Client: An arginine sits beside a histidine on a strand of this target, a RusA family crossover junction endodeoxyribonuclease from Corynebacterium. What does a nanobody need to bind there?

The target sequence is: MNTITFRVHGIPATQGSKKHVGRGVMVEMNKKLPAWRKAIINTARAVAPKTPLDCPVSVETTIWVPRPKKPRFNVPATPGDLDKYLRAIGDGIEQAGIVKNDARITHWTATKHYATNTTPPGAHITITWKETQ

The starting nanobody, numbered sequentially along its chain, is: EVQLLESGGGEVQPGGSLRLSCAASGFTISTNIMSWYRQAPGKQREWVSEILINGVIAYAESVKGRFTISRDNAKNTLYLQMSSLRAEDTAVYYCAKVDLRPPGPPELHWGQGTLVTVKP

Consultant: Every structure and effect on binding here is a computational prediction, not a measurement. Each candidate mutates the best nanobody so far, the template, and is compared with it.

Client: Leu100, in the binder's CDR3 loop, rests against target Thr5, Phe6, Arg7 and His124. How does Leu100 to Met affect the bound state?

Consultant: It is predicted to be destabilised. Methionine loses Phe6, and binder Glu50 and Pro102 shed contacts too. A branched side chain may fit here better than a long, flexible one.

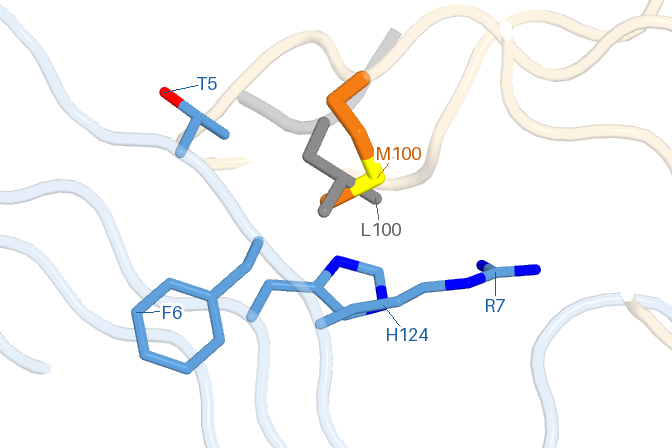
Leu100 to Met, with the old side chain gray, the new one orange, and target Thr5, Phe6, Arg7 and His124 blue. Dashes in these pictures mark polar contacts in a single prediction; the discussion ignores those that don't recur across predictions.

Client: Binder Gly104 hydrogen-bonds through its backbone to target Thr62. Does Gly104 to His make a stronger binder?

Consultant: No, it is modelled as equivalent, so glycine stays. Histidine only grazes Thr62, suggesting that the bond is dispensable.

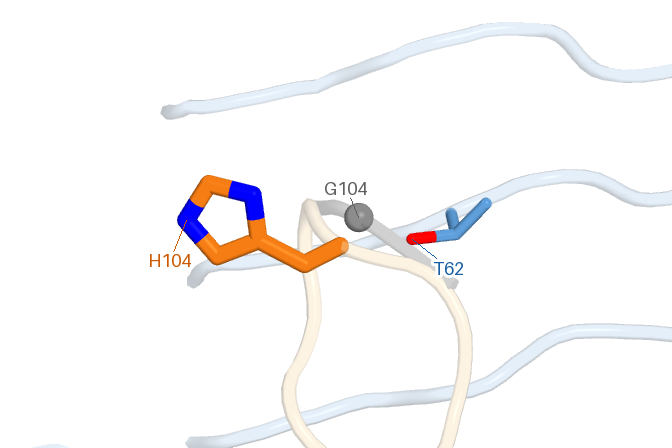
Gly104 to His, with target Thr62.

Client: Binder Pro102 lies against target Glu60, Thr61, His124, Ile125 and Thr126. Is Pro102 to Arg, with Gly104 to Asn at the Thr62 contact, stronger or weaker?

Consultant: Weaker, by prediction. Asparagine hydrogen-bonds to Thr62, but arginine finds no lasting partner, and binder Pro103 and Pro106 lose contacts. Removing proline may loosen the loop, though either mutation could contribute.

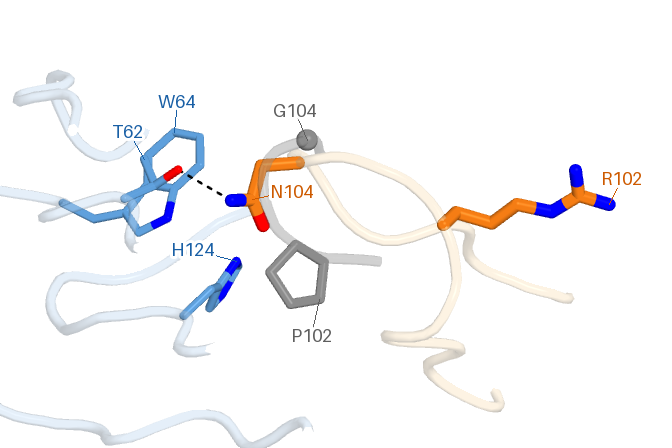
Pro102 to Arg and Gly104 to Asn, the old binder overlaid on the new pose, with target Thr62, Trp64 and His124.

Client: How does Leu100 to Val with Leu108 to Ile stack up? The first leucine covers target Thr5 through Arg7 and His124; the second brushes target Thr118.

Consultant: Roughly level in computed binding, so neither is kept. Valine retains Arg7 and His124, isoleucine still brushes Thr118, and binder Pro105 leaves target Trp64. Losing Phe6 therefore seems insufficient to explain the methionine result.

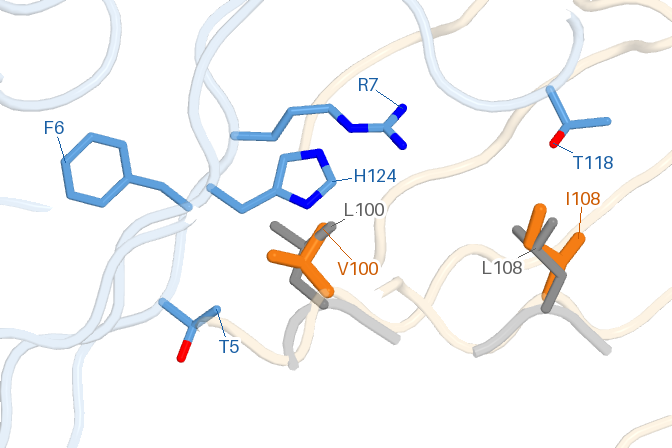
Leu100 to Val and Leu108 to Ile, with target Thr5, Phe6, Arg7, Thr118 and His124.

Client: Binder Glu50, in CDR2, forms a salt bridge with target Arg7 and a hydrogen bond with His9, while binder Pro105 leans on target Trp64. What do Glu50 to Tyr and Pro105 to Arg do to the bound state?

Consultant: It is predicted to be greatly destabilised, with no reliable binding arrangement. Tyrosine cannot supply the salt bridge, and arginine lacks proline's rigidity. Either could be responsible.

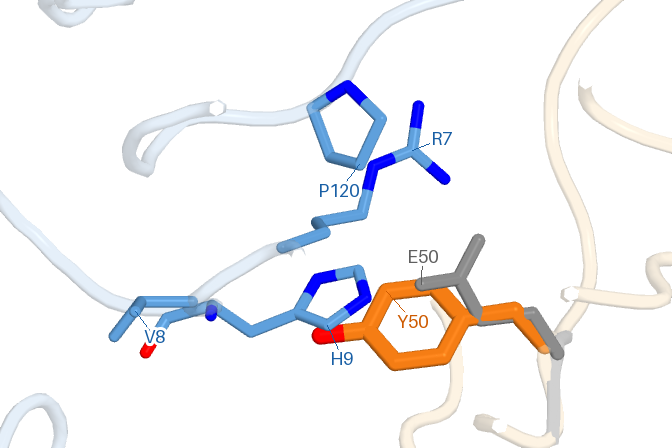
Glu50 to Tyr, overlaid on the template's pose, with target Arg7, Val8, His9 and Pro120.

Client: Binder Pro105 and Pro106 both touch target Trp64, and Pro106 also meets Thr119 and His124. Is Pro105 to Trp with Pro106 to Glu stronger?

Consultant: No, it is expected to be far weaker, and its placement is uncertain. Exchanging both prolines for bulk and charge probably disrupts the loop's shape.

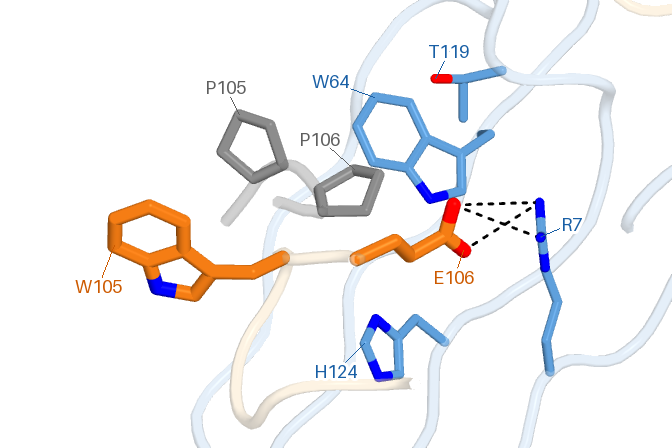
Pro105 to Trp and Pro106 to Glu, with target Arg7, Trp64, Thr119 and His124.

Client: Binder Leu100 and Pro102 span the target strands from Thr5 across His124 to Glu60. Is Leu100 to His with Pro102 to Met stronger or weaker?

Consultant: Much weaker in the predictions, with no trustworthy contacts to inspect. A polar ring and a more flexible loop may suit those strands poorly, but their effects cannot be separated.

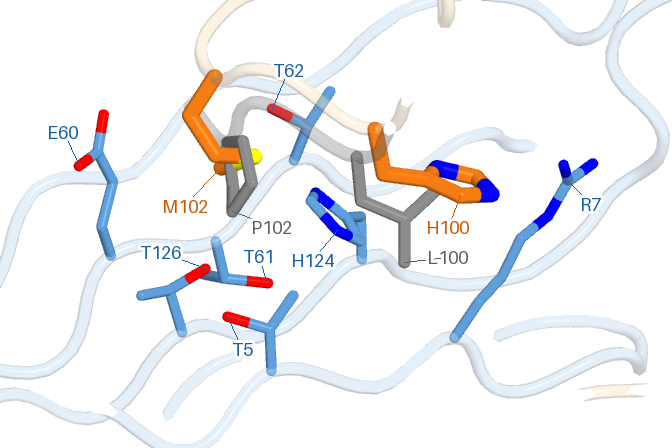
Leu100 to His and Pro102 to Met, with target Thr5, Arg7, Glu60, His124 and Thr126.

Client: How does Glu50 to Arg compare on its own, replacing the partner of target Arg7 and His9?

Consultant: Far behind on predicted binding, without a settled orientation. The likely cause is that a salt bridge gives way to positive charges facing each other.

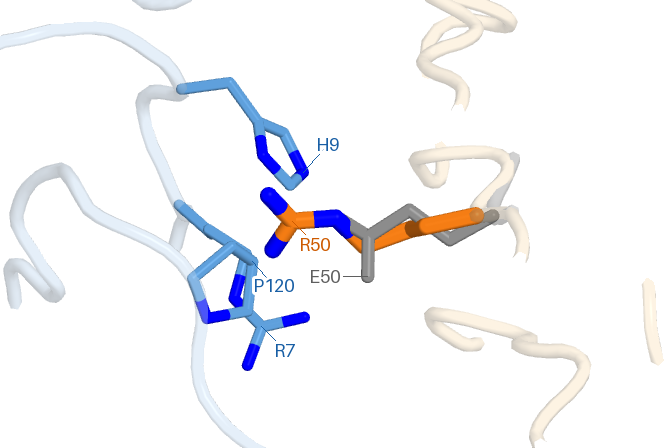
Glu50 to Arg, overlaid on the template's pose, with target Arg7, His9 and Pro120.

Client: Binder Ile33, in CDR1, hardly reaches target Arg7. What is the impact of Ile33 to Tyr?

Consultant: The modelled bound state is destabilised. Tyrosine presses against Arg7 and hydrogen-bonds to its backbone, while binder Pro102 loses target Glu60. These contacts do not readily explain the decline.

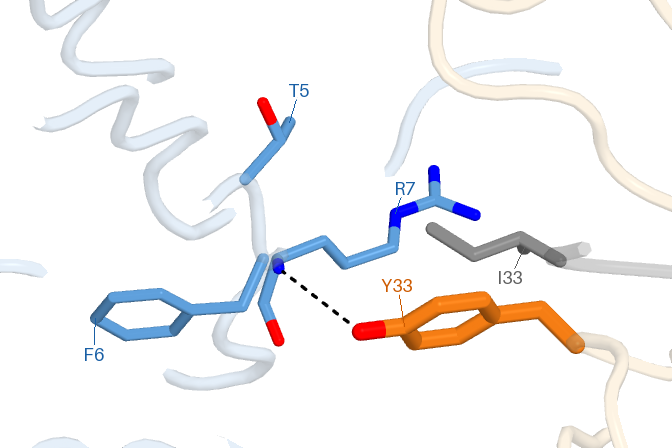
Ile33 to Tyr, with target Thr5, Phe6 and Arg7.

Client: Does Gly104 to Asp with Pro105 to Ala bind more strongly? The old residues meet target Thr62 and Trp64, respectively.

Consultant: No, computed binding is far weaker, and no dependable complex emerges. Alanine may relax the turn, or aspartate's charge may be unwelcome near target Glu60.

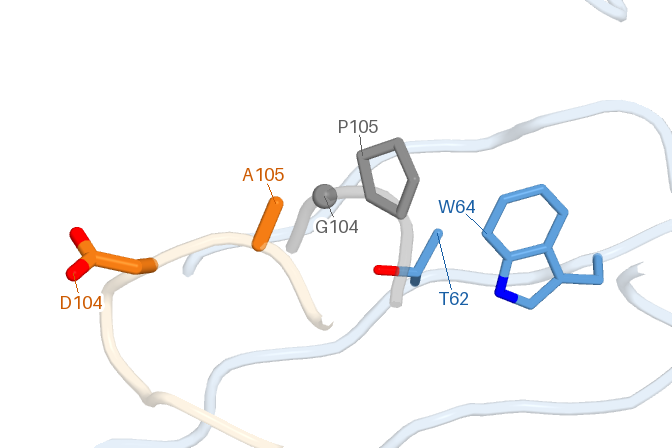
Gly104 to Asp and Pro105 to Ala, overlaid on the template's pose, with target Thr62 and Trp64.

Client: Is Gly104 to Leu, at that same backbone bond to target Thr62, stronger or weaker?

Consultant: Neither; it is predicted to bind equivalently, and the template stands. Like histidine, leucine merely skims Thr62, so there seems to be room here but little to grip.

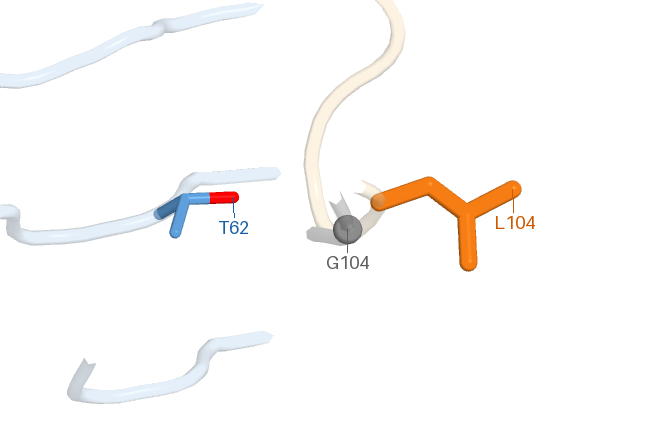
Gly104 to Leu, with target Thr62.

Client: Binder Ser35 lightly touches target Arg7. Where does Ser35 to Arg stand?

Consultant: Far behind in expected binding, with no convincing placement. A long, positive side chain probably crowds or repels Arg7.

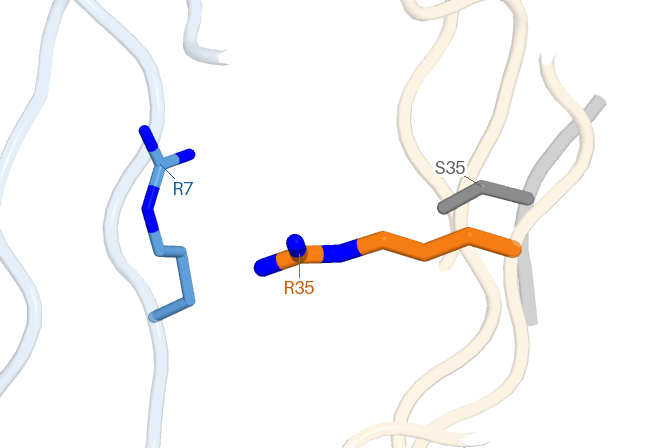
Ser35 to Arg, with target Arg7.

Client: Binder Pro103 makes backbone hydrogen bonds to target Thr62 and Thr111 and rests on Thr109 and Ala110; binder Leu108 grazes target Thr118. How do Pro103 to Leu and Leu108 to Ile affect the bound state?

Consultant: It is predicted to be stabilised, and this candidate becomes the template. Leu103 lies against target Glu60, Thr61 and Thr109 without the old hydrogen bonds, while binder Pro102 gives up target Thr61, His124 and Ile125. Ile108 still only grazes Thr118. Leucine may cover the nonpolar parts of those strand residues better, although no candidate isolates it.

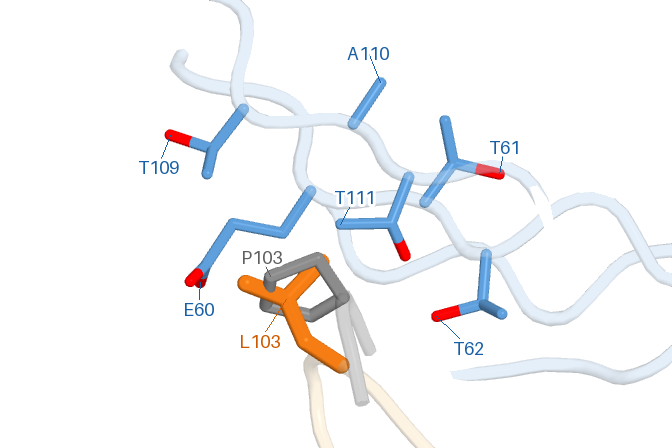
Pro103 to Leu, with target Glu60, Thr61, Thr62, Thr109, Ala110 and Thr111.

Client: In this template, binder Leu52 makes only glancing contact with target Arg7, His9 and Thr43. Is Leu52 to Gln stronger?

Consultant: Yes, it is modelled as stronger, and it joins the template. Glutamine hydrogen-bonds to the Arg7 backbone, plausibly satisfying a polar group that leucine cannot. In the binder's framework, Arg45 gains a backbone bond to target Asn117, Gln44 trades its bond there for packing, and Trp110 meets target Thr118. Binder Glu50 loses its packing against Arg7 but keeps the salt bridge.

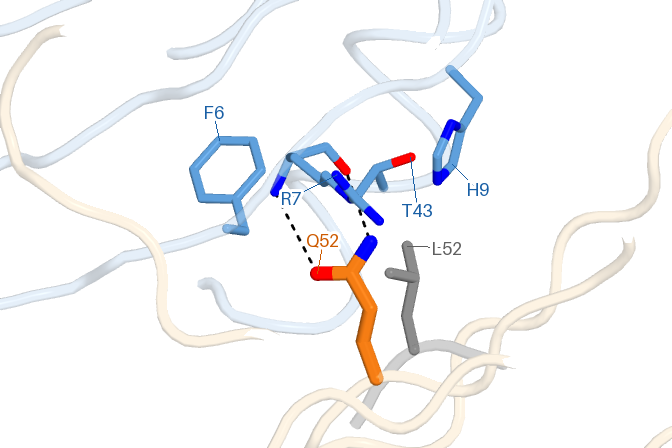
Leu52 to Gln, with target Phe6, Arg7, His9 and Thr43.

Client: Binder Ile33 now has no consistent contact, and Leu103 sits on target Glu60, Thr61 and Thr109. Is Ile33 to Leu with Leu103 to Ile stronger or weaker?

Consultant: Neither, by prediction, so the template is unchanged. Ile103 keeps the same partners, binder Leu33 and Glu50 settle against target Arg7, and binder Arg45 loses its bond to Asn117. Such similar side chains may be interchangeable here.

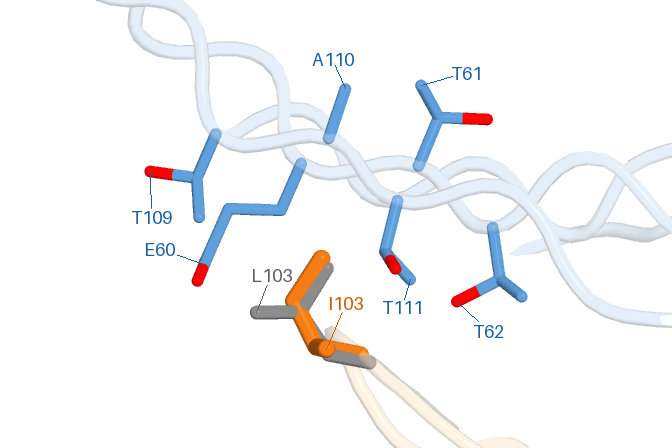
Leu103 to Ile, with target Glu60, Thr61, Thr62, Thr109, Ala110 and Thr111.

Client: Binder Gln52 bonds to the target's Arg7 backbone, and Pro106 now rests on target His124. How does Gln52 to Ser with Pro106 to Phe stack up?

Consultant: Far behind on computed binding. Serine holds no stable contact, phenylalanine stays on His124, and binder Leu103 loses target Glu60 and Thr61. The bond to target Asn117 passes from binder Arg45 back to Gln44. Serine is probably too short, and phenylalanine may reshape the loop, but their shares are unknown.

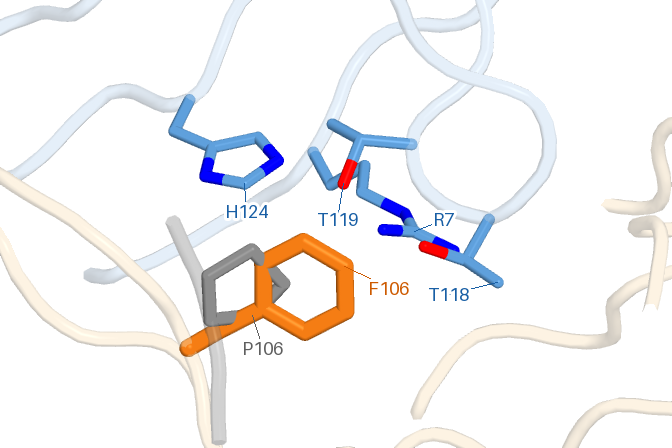
Pro106 to Phe, with target Arg7, Thr118, Thr119 and His124.

Client: Which design is best overall?

Consultant: The one carrying Leu52 to Gln, Pro103 to Leu and Leu108 to Ile. It is predicted to bind far better than the start, with a confidently modelled interface.

Its sequence is: EVQLLESGGGEVQPGGSLRLSCAASGFTISTNIMSWYRQAPGKQREWVSEIQINGVIAYAESVKGRFTISRDNAKNTLYLQMSSLRAEDTAVYYCAKVDLRPLGPPEIHWGQGTLVTVKP

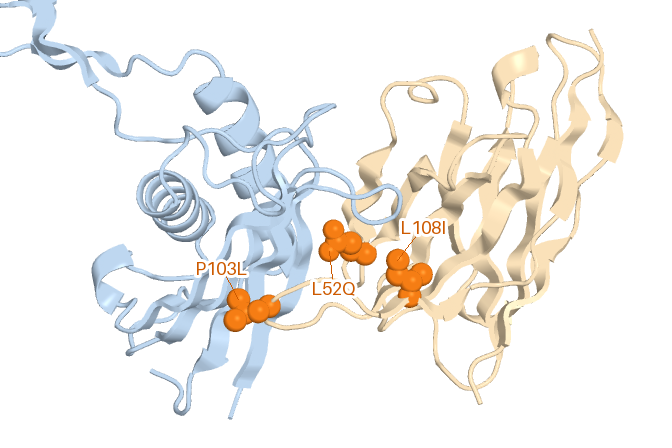
The final complex, with the target pale blue, the binder pale orange, and side chains that differ from the start as orange spheres.

Client: So what does this target want from a binder?

Consultant: The predictions favor glutamate at binder position 50, facing target Arg7 and His9, and glutamine at 52, reaching the Arg7 backbone. In CDR3 they favor branched hydrophobic residues at 100 and 103, with prolines retained at 102, 105 and 106, though the evidence for those prolines comes only from paired mutations. Position 104 accepts histidine or leucine without benefit. Binder Tyr37, Trp47 and Asn54 also contact target Thr118, His9 and Ala46, respectively, but remain untested.

The predictions disfavor methionine at 100, tyrosine at 33 and, especially, arginine at 35 or 50, next to the target's own Arg7.